User: The target is a globin from an Alphaproteobacteria bacterium: MNLDPAEKAVLRDSFAALQPYAEQASVEFYETLFELDPRLRGLFRDDLQGQGMRFMTALGLVVGLLDDPQRLQRRLQDLGRAHAAFGLTAQDYQTMSEAFYITLRQTLGPELAPEAGRAWRRAFTMMCEAMLAAGRD

The starting binder is a nanobody: QVQLVESGGGLVQAGGSLRLSCAASGSLLSFGIVGWYRQAPGKERELVAAININIPATYYADSVKGRFTISRDNAKNTVYLQMNSLKPEDTAVYYCAASKLFDVDPYWGQGTQVTVSS

How does it sit, numbering each chain sequentially rather than by an antibody scheme?

Model: All structures and binding effects here are computed, not measured. In the binder's CDR3, L101, F102 and V104 meet a largely hydrophobic target surface, while K100 and D103 lie against target R54. Binder I33 in CDR1, N52 and Y59 in CDR2, and framework L47 cover the target's helical stretch from R81 to F86. This design is our first reference, meaning the best so far, on which each trial builds.

User: In the binder, G32 grazes target F86, and L101 rests on target L43, F44 and F86. Does the G32N+L101F variant lose affinity?

Model: Yes, it is predicted to lose affinity. No reliable pose emerges, so contacts cannot show which swap is responsible.

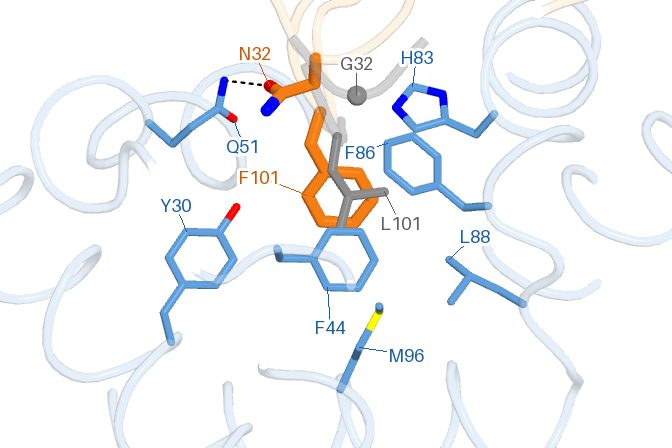
G32N+L101F near target F44, H83 and F86, with old side chains gray, new ones orange and target residues blue. In every panel, a dashed line is a polar contact in that particular model; a bond that most other predictions lack is treated as absent in the text.

User: Binder F102 touches target F44, F55 and M96, and its backbone hydrogen-bonds to H83. Does L101F+F102W bind less well than the reference?

Model: No, about as well in the prediction, so the reference stays. F101 adds target H83, L88 and M96, and W102 reaches L79, Y93, M127 and M131. The contacts do not explain why this wider packing brings no gain.

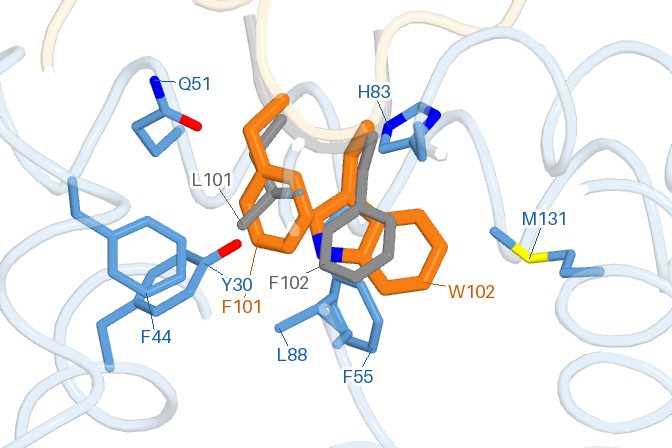
L101F+F102W with target F44, F55, H83 and M131.

User: A57S+F102V changes that same phenylalanine and a CDR2 alanine that brushes target A85. Does it make the binder stick better?

Model: No, predicted binding is worse, with no dependable pose. Valine may be too short to replace the ring, though A57S could contribute.

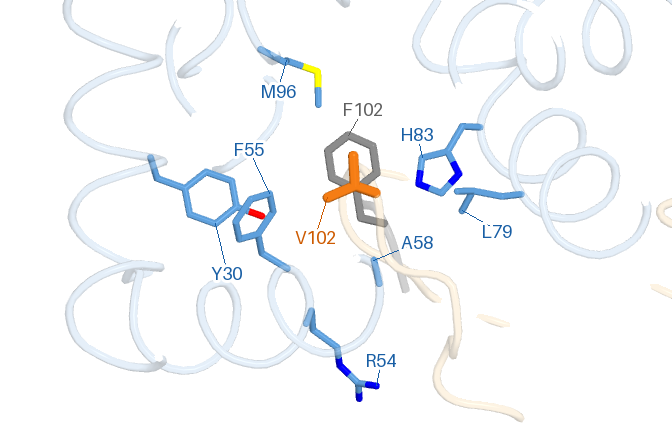
F102V with target F55, H83 and M96.

User: Rate F102L alone, replacing the ring that meets target F44, F55 and M96.

Model: Most likely harmful to predicted binding. The placement is uncertain, but leucine is also hydrophobic, which suggests that this site needs size or a flat ring too.

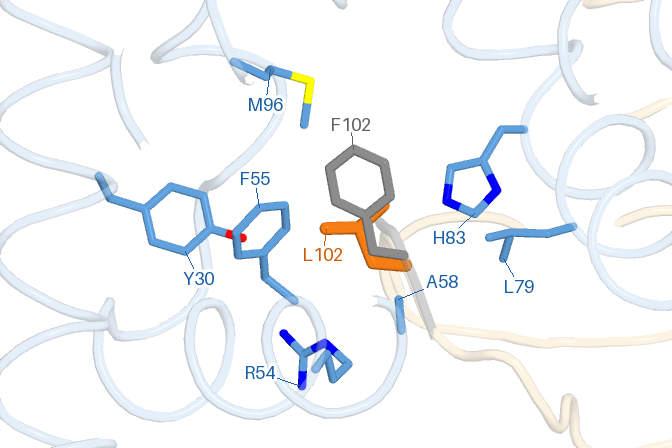
F102L with target F55, L79 and M96.

User: Binder S30, in CDR1, skims target D46, and Y59 lies on target A84. Does S30D+Y59D lose affinity?

Model: Yes, computed affinity falls, and the pose is unresolved. D30 might repel target D46, or losing the tyrosine might cost packing.

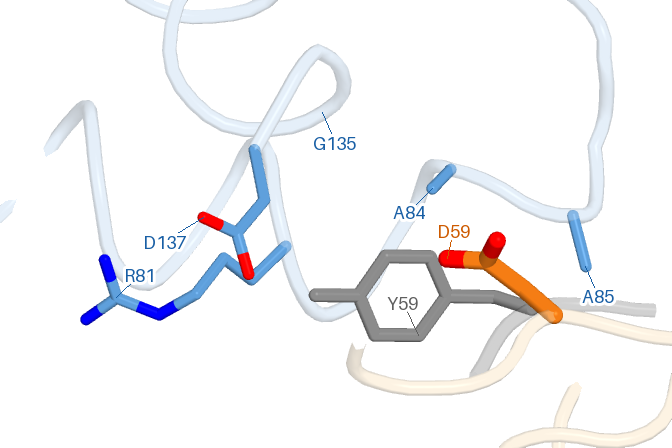
Y59D with target R81, A84 and A85.

User: Binder K100 touches target D47 and the similarly charged R54. Does K100Y bind less well than the reference?

Model: Yes, it is predicted to bind less well. There is no trustworthy pose to explain it, but removing the like charge is apparently not enough in this design.

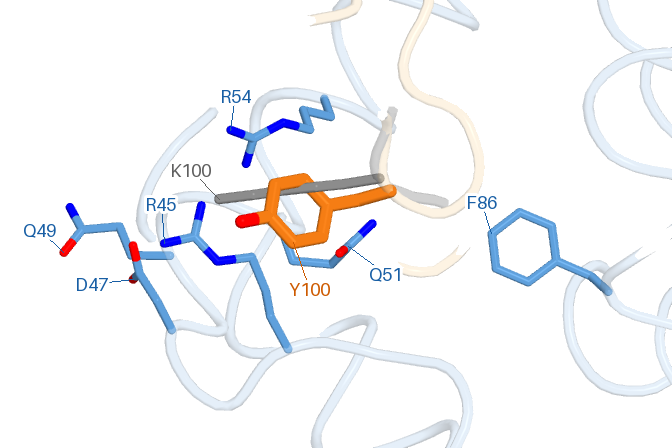
K100Y with target D47, Q51 and R54.

User: Binder I33 sits against target A85 and F86, while I51 in CDR2 only just reaches A85. Does I33L+I51L make it stick better?

Model: No, modelled binding worsens, without a clear pose. Both swaps keep size and hydrophobicity, so isoleucine's branching may matter at one or both positions.

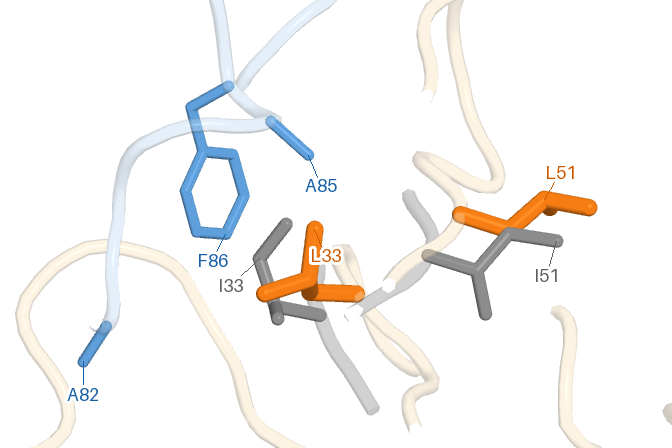
I33L+I51L with target A82, A85 and F86.

User: Rate F102M, which puts a flexible chain where the ring meets target F55 and M96.

Model: Harmful, most likely, according to the prediction. No pose is convincing, but as with leucine, the missing aromatic bulk is a plausible cause.

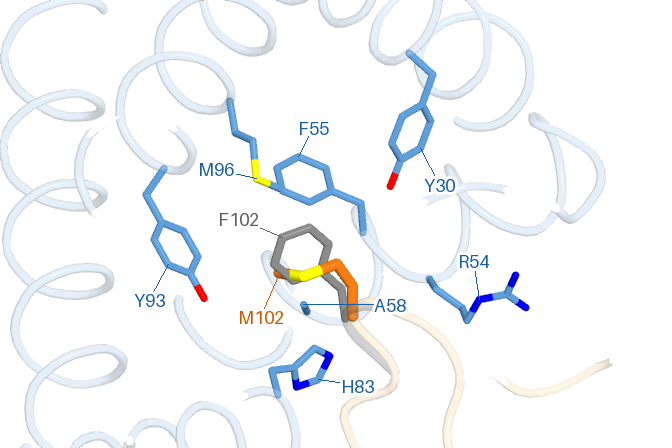
F102M with target F55, Y93 and M96.

User: S30R+L101A alters the serine near target D46 and the leucine on target L43, F44 and F86. Is affinity lost?

Model: Yes, a loss is expected, and the binder has no settled placement. Alanine probably leaves that hydrophobic patch underfilled, although the arginine's effect cannot be separated.

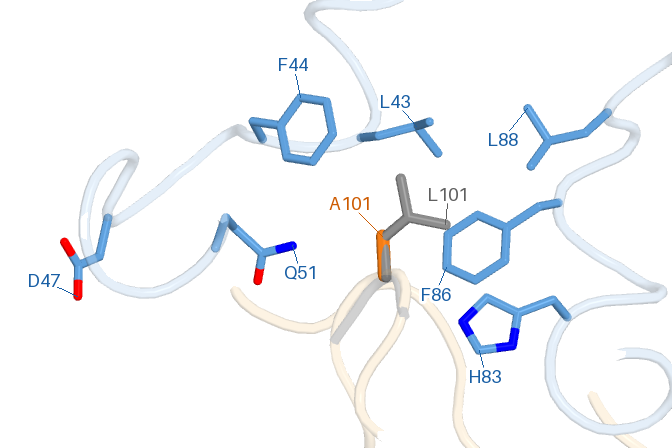
L101A with target L43, F44 and F86.

User: Binder S99, in CDR3, has no steady contact, unlike L101 on that patch. Rate S99W+L101F.

Model: Most likely beneficial to predicted binding, and this becomes the reference. W99 rests on target A82 and hydrogen-bonds to its backbone. F101 meets target F44, H83, F86, L88 and M96, its backbone bonding to Q51 and R54. Binder N52 and Y59 also gain packing on target A85 and R81, respectively. The larger side chains may together seat the loops more snugly.

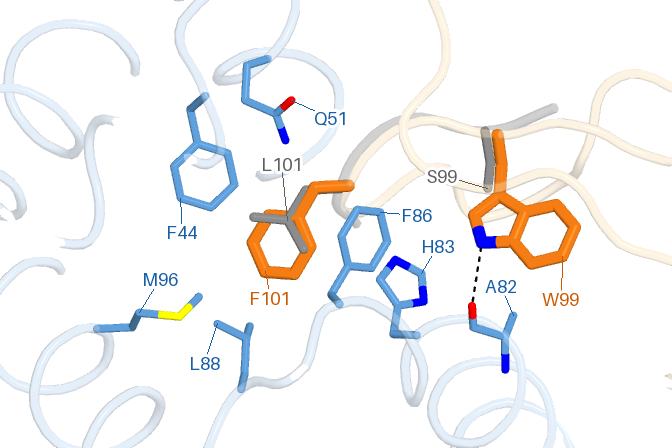
S99W+L101F with target F44, A82, H83 and F86.

User: Binder F102 now touches target F55 and M96. Does F102W lose affinity here?

Model: No, it gains predicted affinity and is carried forward. W102 keeps the backbone bond to target H83 and adds R54, A58, L79, Y93, M127 and M131, though binder F101 loses its bond to target Q51. The indole probably fills the pocket more fully. This design differs from the neutral L101F+F102W trial only by S99W, suggesting that position 99 helps the two rings pay off.

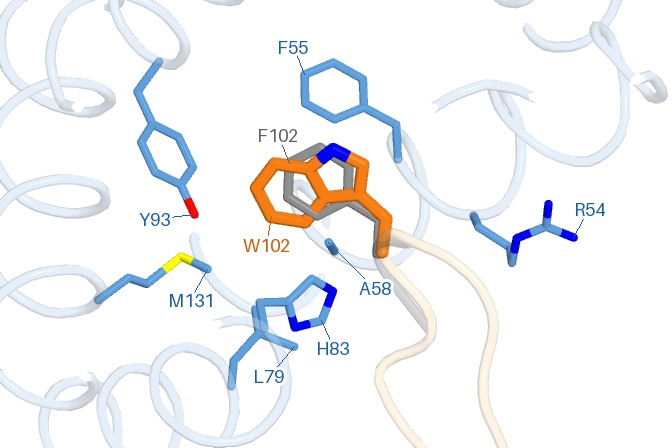
F102W with target F55, L79, Y93 and M131.

User: Does W102N, in that same pocket, bind less well than the reference?

Model: Yes, far less well in the prediction, with no credible pose. A small polar amide is presumably a poor match for a roomy, mostly hydrophobic cavity.

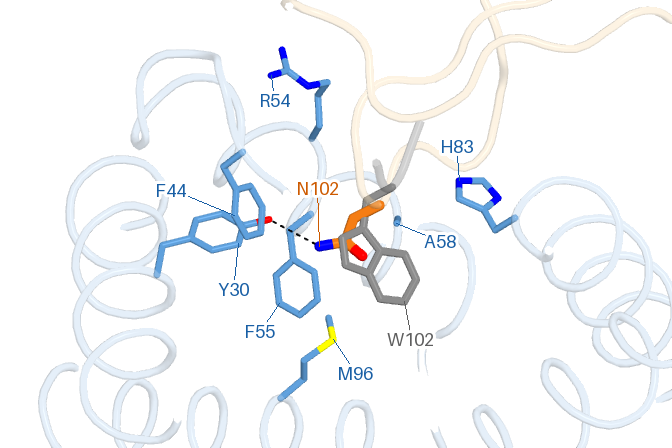
W102N with target F55, H83 and M96.

User: Binder Y59 lies on target R81 and A84, and F101 nestles among target residues including F44, F86 and L88. Does Y59R+F101V make it stick better?

Model: No, computed binding is far worse, and the pose is undetermined. Valine may leave a gap, and arginine may repel target R81, but this trial isolates neither.

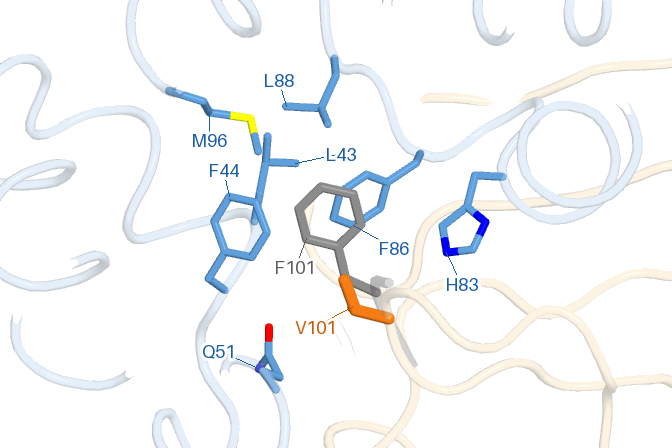
F101V with target F44, F86 and L88.

User: Binder G32 grazes target F86, and D103 forms a salt bridge with target R54. Rate G32Y+D103G.

Model: Most likely very harmful, as modelled. Without a reliable pose, the possible causes include crowding by tyrosine, loss of the salt bridge and a floppier CDR3.

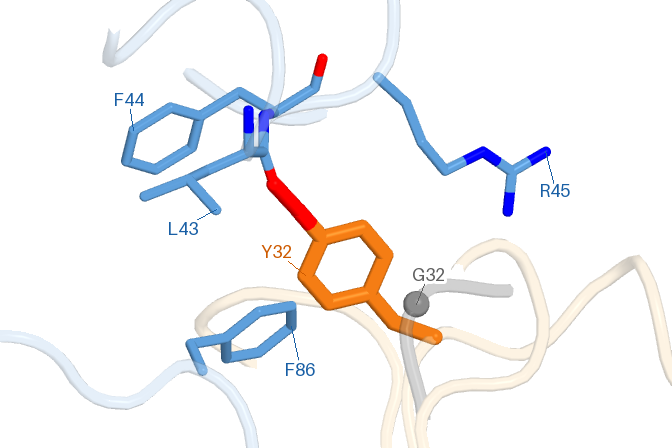
G32Y with target L43, R45 and F86.

User: Binder I53, in CDR2, makes no lasting contact, and K100 still lies against target R54. Does I53T+K100Y lose affinity?

Model: No, predicted affinity rises, and both swaps join the reference. T53 has no steady contact either, while Y100 leans on target R54 without charge repulsion. That relief may help, but K100Y alone hurt earlier, so the gain could depend on T53 or the remodelled CDR3.

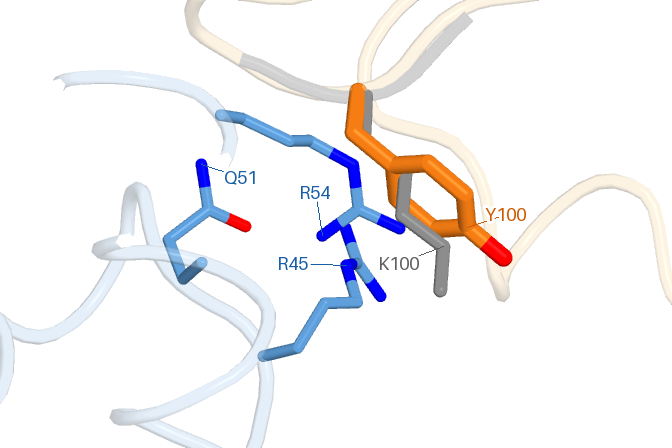
K100Y with target R45, Q51 and R54.

User: Binder W99 touches target A82 and F86 and bonds to the A82 backbone. Does W99I bind less well than the reference?

Model: No, it is expected to bind about as well, and W99 stays. I99 retains only the packing on target A82. The binder loses contacts including D103's salt bridge, but gains others, such as a bridge from its E44 to target R74. These may offset each other, or bulk at 99 may matter more than the hydrogen bond.

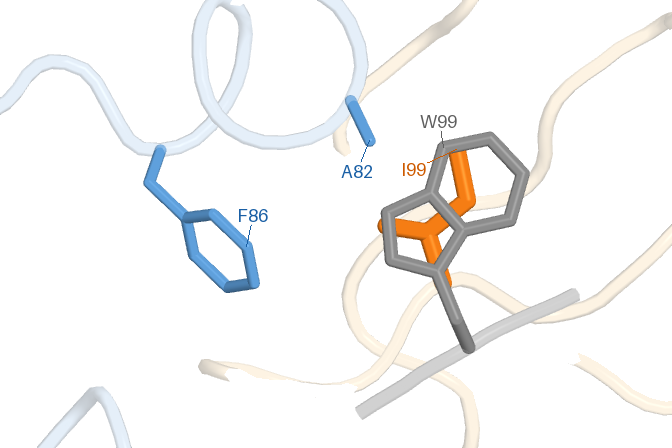
W99I with target A82 and F86.

User: Binder G32 still skims target F86, and A57 now rests on target A85. Does G32N+A57N make it stick better?

Model: Yes, predicted binding improves, and both swaps are kept. N32 hydrogen-bonds to the backbone of target L43 and presses on F86, which binder W99 no longer does. N57 bonds to the backbone of target A85. Amides plausibly suit these accessible backbone groups, but neither swap is isolated, and G32N was part of an earlier losing pair.

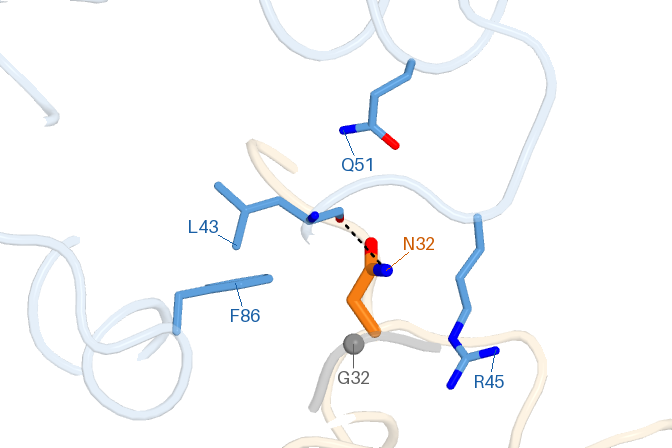
G32N with target L43, R45 and F86.

User: Which design is best overall?

Model: The one carrying G32N+I53T+A57N+S99W+K100Y+L101F+F102W: QVQLVESGGGLVQAGGSLRLSCAASGSLLSFNIVGWYRQAPGKERELVAAINTNIPNTYYADSVKGRFTISRDNAKNTVYLQMNSLKPEDTAVYYCAAWYFWDVDPYWGQGTQVTVSS

It is predicted to bind far better than the start, with a confidently modelled interface.

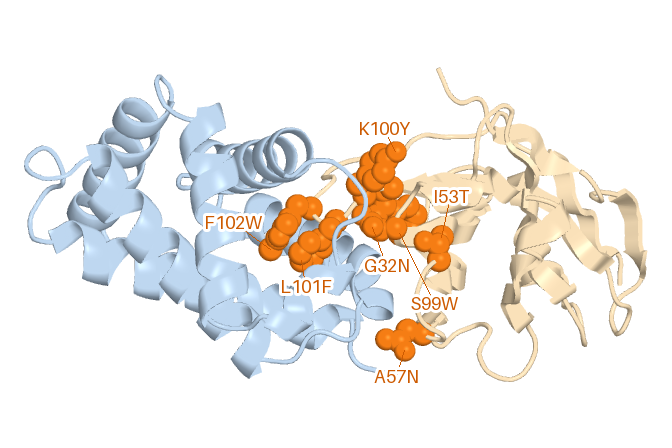
The final complex, with the target pale blue, the binder pale orange and side chains that differ from the start as orange spheres.

User: What does this target want from a binder?

Model: The predictions favor an aromatic CDR3 core: phenylalanine at 101 against target F44, F86 and L88, and tryptophan at 102 in the pocket lined by target F55, Y93 and M131. A bulky hydrophobic residue at 99, tryptophan or isoleucine, supports them on target A82.

Around that core, they favor binder Y100 and an acidic D103 beside target R54, with binder I33 and Y59 along the target's R81 to F86 stretch. The best design's rim is polar: its N32 and N57 bond to target backbone, its T53 and N54 bond to target R45, and its D105 pairs with target R75.

The predictions argue most clearly against smaller or polar side chains at 102. From paired swaps only, they also discourage shrinking 101, placing charges at 30 or 59, using leucines at 33 and 51, and combining a bulky 32 with loss of the acid at 103.